Fitting a nanobody to a sea anemone C-type lectin domain

How should a binder cover a surface where charged and oily side chains lie side by side? The site on our target, a C-type lectin domain-containing protein from Nematostella vectensis, mixes glutamates with hydrophobic residues where helices flank the edge of a strand. Burying a charge costs its hydration, while leaving nonpolar surface uncovered wastes an opportunity. The structures and outcomes that follow are a model's predictions, plausible but untested by experiment.

The target sequence: MGWYVARAACVSLGGDLVKISSEEENQFVRTISASGGSWIGLKRENDGFRWVADNSLISYTSWAPGEPNGSGQCVWMGFTSLTKWDDNFCDYQYGFVCELLV

The starting nanobody: QVQLVESGGGVVQPGRSLRLSCAASGFNPNLRGMGWYRQAPGKQRELVARISIDDGSTNYADSVKGRFTISRDNSKNTMYLQMNSLKPEDTAVYYCAAFYKFGKRLRISYWGQGTQVTVSS

Computed backbone of the complex, before any changes:
Amino acid sequence: MGWYVARAACVSLGGDLVKISSEEENQFVRTISASGGSWIGLKRENDGFRWVADNSLISYTSWAPGEPNGSGQCVWMGFTSLTKWDDNFCDYQYGFVCELLV
Amino acid sequence: QVQLVESGGGVVQPGRSLRLSCAASGFNPNLRGMGWYRQAPGKQRELVARISIDDGSTNYADSVKGRFTISRDNSKNTMYLQMNSLKPEDTAVYYCAAFYKFGKRLRISYWGQGTQVTVSS
């Protein structure tokens, strides 16, 4: 499903698309991601990339080589390797990972 | 990596039953539960039912309580949703999900196209 549909699904469960703040967290999200890749909760805004769950600017990154290249606004995991991120068109079809507080 | 494959959807008359299956493959020691959620045309996606791997406890949406039963076969890594007394308002695409715990946060992976359930006369 597309990024906005995936986000709406996470929000309807009381959460949002996953925020990734460390390499340990990135590796964990990889282990539960779909084999064809997964949307994460990172989106390009006018002032940089922001996590949609809390509107924080990106700090930890795991961009694939040459990314972000400006091709899209929405960020997915699985490009070139299982843990690397890419910016892409938000209507592309990927899996997704939600985050909810326990 | 964990992969989830939904099956068992179809077209049925009101009052009939269907059984959905979700086959899980792969291993993740942080898996804490599995569940079903659905999305009807023009509506937001909602959690239908959830089952804990640890103790088998269940949680149901109010709209399906008493009609739907979630269960899990640990030996087959398969989760089932038995849907009895189906109503037209149960018409939706049904998706299975896995629930993981990392630190204080619960994470959900969601895969595939889902399985269509249509209840009409």

Numbering runs sequentially along each chain, with no antibody scheme. At the start, the binder's third variable loop, CDR3, lies along the target strand, with Leu106, Ile108 and Tyr110 making backbone hydrogen bonds to target Leu100, Cys98 and Phe96. We compare each variant with the baseline, the best design so far.

The first variant has asparagine in place of Arg107 and glutamate in place of Ile108, both in CDR3. The arginine forms salt bridges with target Glu25 and Glu99 and rests against Val18 and Phe28, while the isoleucine covers target Leu100. Computed binding goes down, and the model finds no reliable placement for the binder. Lost salt bridges could be responsible, as could a new charge beside a leucine.

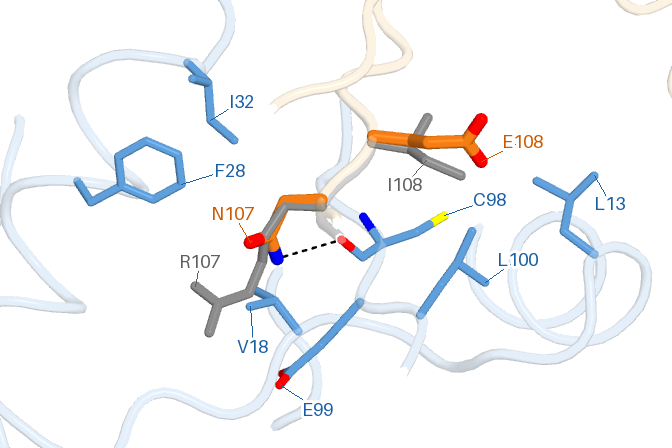
Asparagine in place of Arg107 and glutamate in place of Ile108, with old side chains gray, new ones orange and target residues, including Phe28, Glu99 and Leu100, blue. Dashes in these pictures mark polar contacts in a single prediction; the text counts only contacts that most of the models share.

Next comes tyrosine in place of Ile108, again over target Leu100. The variant ranks about level with the baseline, which we keep. The ring preserves the backbone bond and touches target Leu13, Cys98 and Leu100, so there seems to be room for bulk here without much reward.

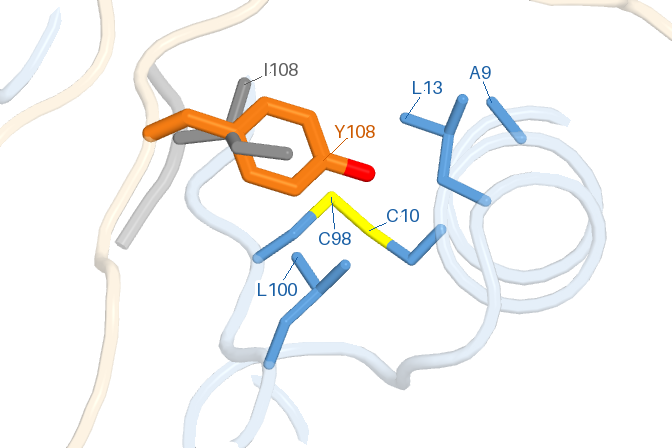
Tyrosine in place of Ile108, with target Leu13, Cys98 and Leu100.

Now take arginine in place of Asn28, a CDR1 residue hydrogen-bonded to target Thr31, and threonine in place of Ile108, the neighbor of target Leu100. This is a poorer predicted binder, with an uncertain docking position. Threonine offers less nonpolar surface, but either replacement might be at fault.

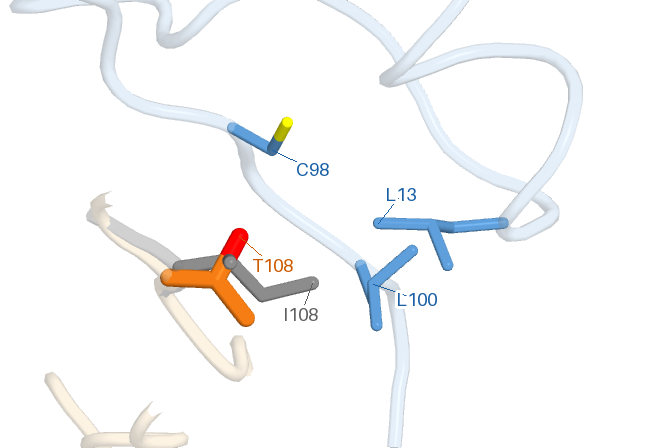
Threonine in place of Ile108, with target Leu13, Cys98 and Leu100.

Another variant puts isoleucine in place of Asn28, the partner of target Thr31, and arginine in place of Lys101, a CDR3 residue that grazes target Phe28. It scores below the baseline and has no dependable bound arrangement. An isoleucine side chain cannot hydrogen-bond, which may contribute.

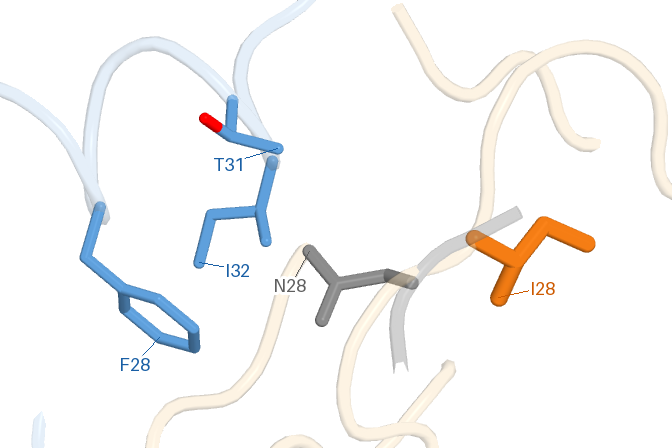
Isoleucine in place of Asn28, with target Phe28, Thr31 and Ile32.

Consider phenylalanine in place of Arg107, the residue that bridges to target Glu25 and Glu99. The modelled interface improves, and this becomes the baseline. The ring lies against target Val18, Phe28, Ile32 and Glu99. Binder Arg105 loses some packing but still pairs with both glutamates, and it gains a hydrogen bond to the backbone of target Lys19. Position 107 apparently faces a mostly hydrophobic hollow, with charges at its rim that another residue can satisfy.

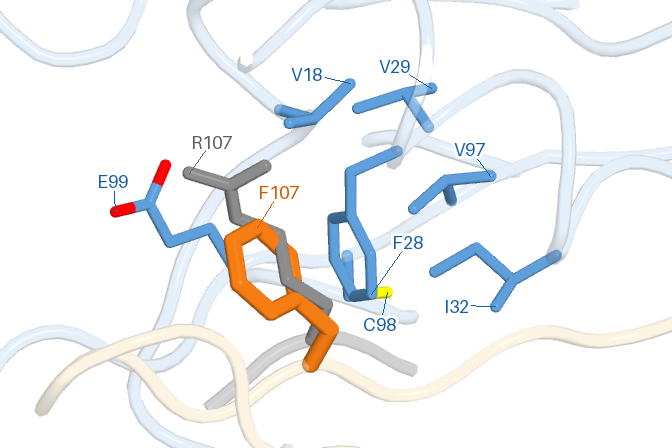
Phenylalanine in place of Arg107, with target Val18, Phe28, Ile32 and Glu99.

From there, we have arginine in place of Phe107, the ring in that hollow, and tryptophan in place of Ser109, a CDR3 residue bonded to the backbone of target Ile32. Computed binding goes down sharply, and the binder cannot be placed with confidence. Restoring arginine presumably surrenders the earlier gain, and the large indole may add crowding.

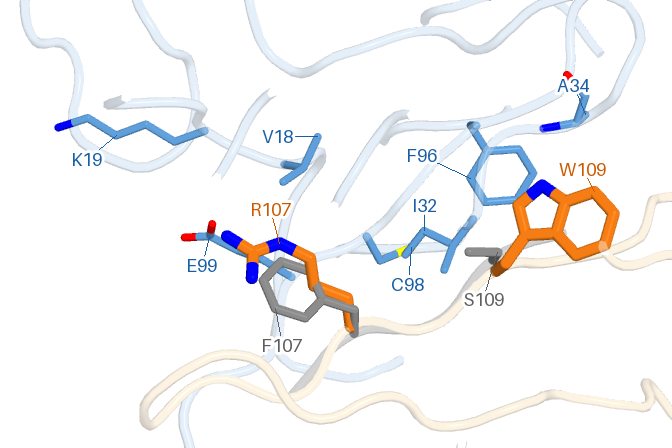
Arginine in place of Phe107 and tryptophan in place of Ser109, with target Val18, Ile32, Phe96 and Glu99.

The same two residues, both touching target Ile32, change again: tyrosine in place of Phe107 and lysine in place of Ser109. The variant ranks worse. Tyrosine hydrogen-bonds to target Glu25 but leaves Ile32, and binder Arg105 loses its links to target Glu25 and Lys19. Lysine bonds to the target backbone at Ile32 and Ser33. The new hydroxyl may compete with the arginine for its partner, though the lysine could also carry a cost.

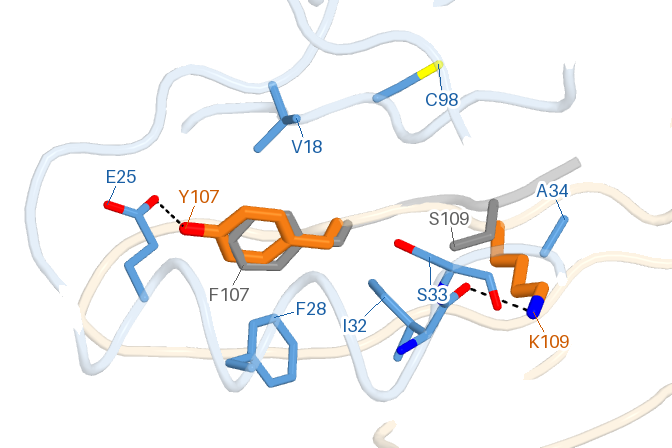
Tyrosine in place of Phe107 and lysine in place of Ser109, with target Glu25, Phe28, Ile32 and Ser33.

What about threonine in place of Phe107, whose ring spans target Val18, Phe28, Ile32 and Glu99? The modelled interface deteriorates. Of those residues, threonine reaches only Phe28 and Ile32. Since this replacement comes alone, it suggests that a small polar side chain underfills the hollow.

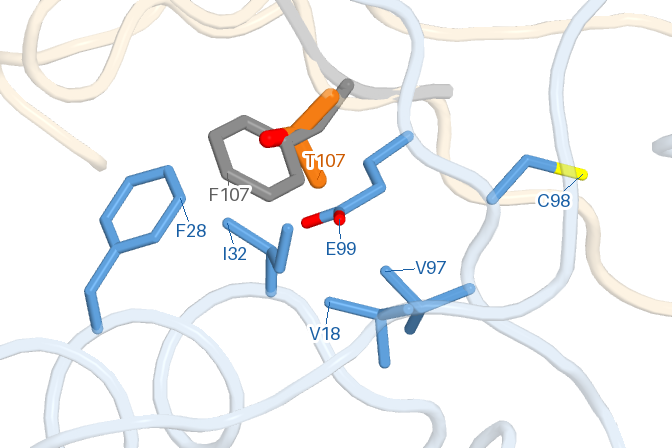
Threonine in place of Phe107, with target Val18, Phe28 and Ile32.

The next variant has tryptophan in place of Phe107, in the hollow, and valine in place of Leu106, which lies on target Leu100. It is a poorer predicted binder. Valine keeps the leucine's contacts, whereas tryptophan trades target Ile32 and Glu99 for Glu25 and Val29. The larger ring may fit less well, but we cannot separate its effect from the valine's.

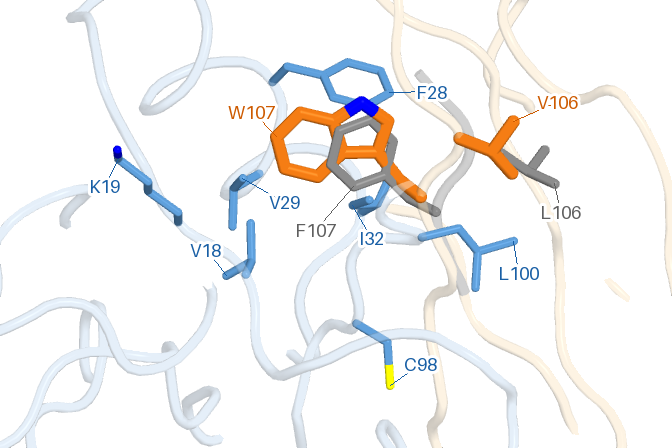
Tryptophan in place of Phe107 and valine in place of Leu106, with target Val18, Phe28, Val29 and Leu100.

Elsewhere in CDR3, take phenylalanine in place of Tyr100, which touches target Ile32, and isoleucine in place of Tyr110, which rests on target Leu13 and Phe96. Computed binding goes up greatly, and both replacements enter the baseline. Phe100 stays on target Ile32, while Ile110 only brushes target Ile32, Ser33 and Ala34. The new packing comes from neighbors: binder Ser109 settles against target Ile32 and Val97, and binder framework residue Trp111 exchanges target Ile32 for Leu13. Perhaps the end of the loop seats better, though neither replacement can claim the credit alone.

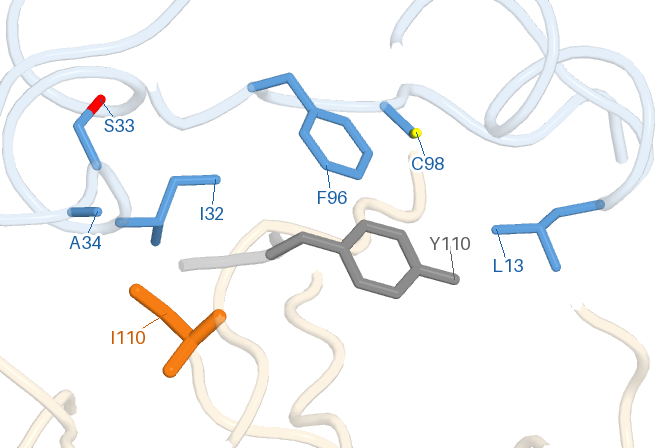
Isoleucine in place of Tyr110, with target Leu13, Ile32, Ala34 and Phe96.

Then comes arginine in place of Ser109, which now sits against target Ile32 and Val97. This scores far below the baseline. Arginine keeps the hydrogen bond to the target backbone but lies on Ala34 instead, and binder Trp111 comes away from target Leu13 and Phe96. A long, charged side chain probably cannot occupy the serine's niche and disturbs its neighbors.

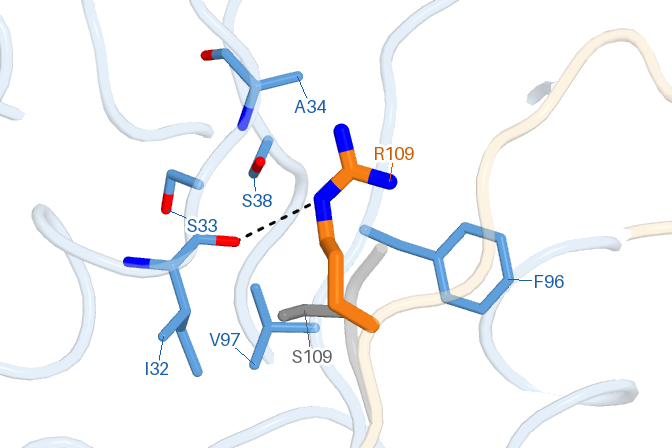
Arginine in place of Ser109, with target Ile32, Ala34, Phe96 and Val97.

We turn to threonine in place of Asn28, which bonds to the backbone of target Thr31, with leucine in place of Phe107 in the hollow. The modelled interface deteriorates badly. Threonine finds no lasting partner, leucine misses target Val18, and binder Trp111 again loses target Leu13 and Phe96. Hydrophobicity alone may be insufficient in the hollow, although the missing hydrogen bond could matter too.

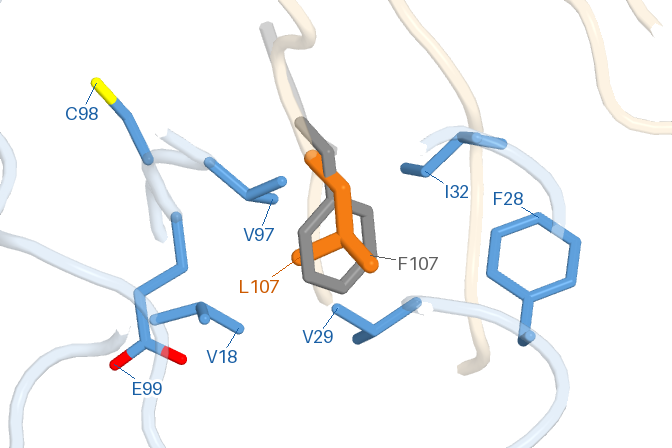
Leucine in place of Phe107, with target Val18, Phe28, Ile32 and Glu99.

Another variant carries leucine in place of Phe102, a CDR3 residue lying across target Glu24, Glu25 and Phe28, and leucine in place of Ile108, over target Leu100. Computed binding is essentially unchanged, and the baseline stands. Binder Leu102 gives up only target Glu24, and Leu108 keeps the isoleucine's contacts. Both positions seem tolerant of another hydrophobic residue, unless opposing effects cancel.

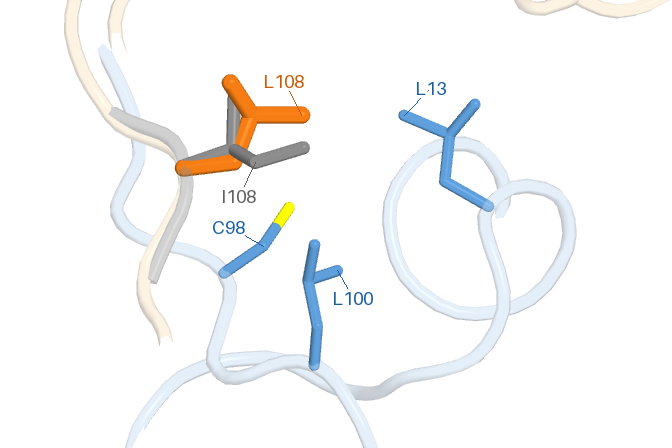
Leucine in place of Ile108, with target Leu13, Cys98 and Leu100.

Now we have serine in place of Ile108, which covers target Leu100, and tryptophan in place of Ile110, which skims the target around Ser33. The variant ranks far worse. Tryptophan contacts target Leu13 and Phe96 and makes a backbone bond to the latter. Serine keeps its backbone bond but uncovers target Leu100, while binder Ser109 loses its packing and binder Asn28 its hydrogen bond. Lost nonpolar cover and the return of a large ring at position 110 are both plausible causes.

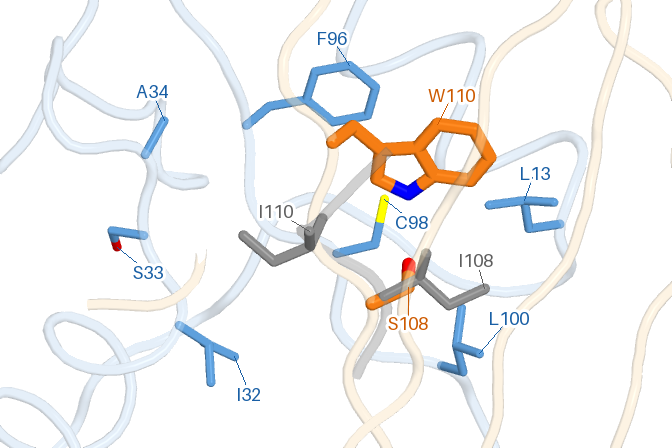
Serine in place of Ile108 and tryptophan in place of Ile110, with target Leu13, Phe96 and Leu100.

Consider alanine in place of Ser57, in CDR2, and isoleucine in place of Phe99, in CDR3. Neither old residue has a persistent contact with the target. The result is a better predicted binder and becomes the baseline. The new residues make no lasting contact either, so the contacts leave this gain unexplained.

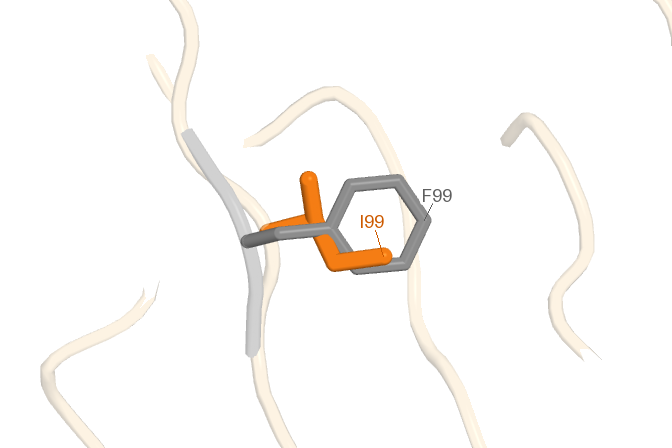
Isoleucine in place of Phe99, with no target residue near enough to draw.

On that background comes valine in place of Phe100, which touches target Ile32, with methionine in place of Phe107 in the hollow. Computed binding goes down steeply. Valine touches target Phe28 and Ile32, methionine reaches target Val18, Phe28, Val29 and Ile32, and binder Asn28 loses its bond to target Thr31. With so much packing retained, the size of the drop is hard to explain, though a flexible chain may substitute poorly for a rigid ring.

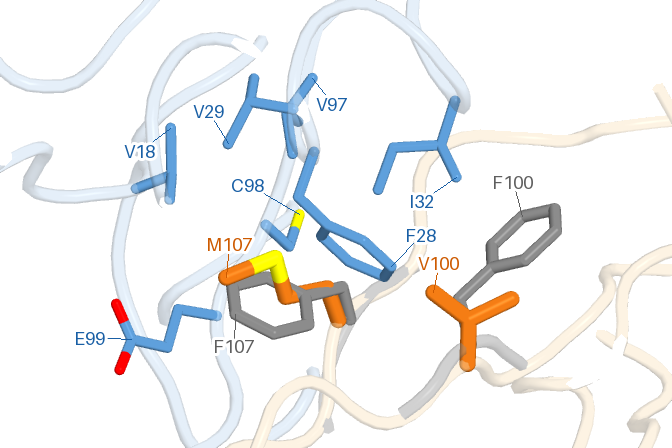
Methionine in place of Phe107 and valine in place of Phe100, with target Val18, Phe28, Val29 and Ile32.

The best design overall therefore has alanine in place of Ser57, isoleucine in place of Phe99 and Tyr110, and phenylalanine in place of Tyr100 and Arg107. It ranks far better than the start, and its interface is predicted with confidence.

Its sequence: QVQLVESGGGVVQPGRSLRLSCAASGFNPNLRGMGWYRQAPGKQRELVARISIDDGATNYADSVKGRFTISRDNSKNTMYLQMNSLKPEDTAVYYCAAIFKFGKRLFISIWGQGTQVTVSS

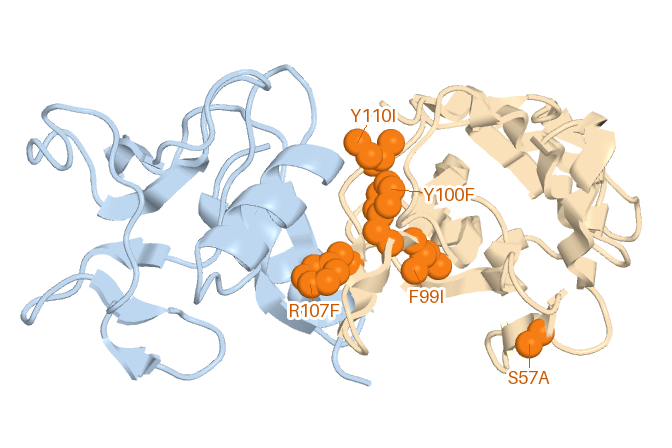
The final complex, with the target pale blue, the binder pale orange and side chains that differ from the start as orange spheres.

What does this target want? The predictions favor a CDR3 that pairs with the target strand through the backbone of binder positions 106 and 108 and covers target Leu100 with hydrophobic side chains. Isoleucine, leucine and tyrosine all appear acceptable at 108. At binder position 107 they favor phenylalanine, set among target Val18, Phe28 and Ile32, with binder Arg105 handling the nearby glutamates. They also favor a hydrophobic residue at binder position 102, a small serine at 109, and Phe100 together with Ile110, a combination in which Trp111 rests on target Leu13 and Phe96. The binder's Ala57 and Ile99 help as a pair, for reasons unknown.

The predictions argue against arginine or threonine at binder position 107 and arginine at 109. More tentatively, because the evidence comes from paired replacements, they discourage other substitutes for Phe107, other bulky residues at 109, small polar or acidic residues at 108, and giving up the hydrogen bond from binder Asn28 to target Thr31.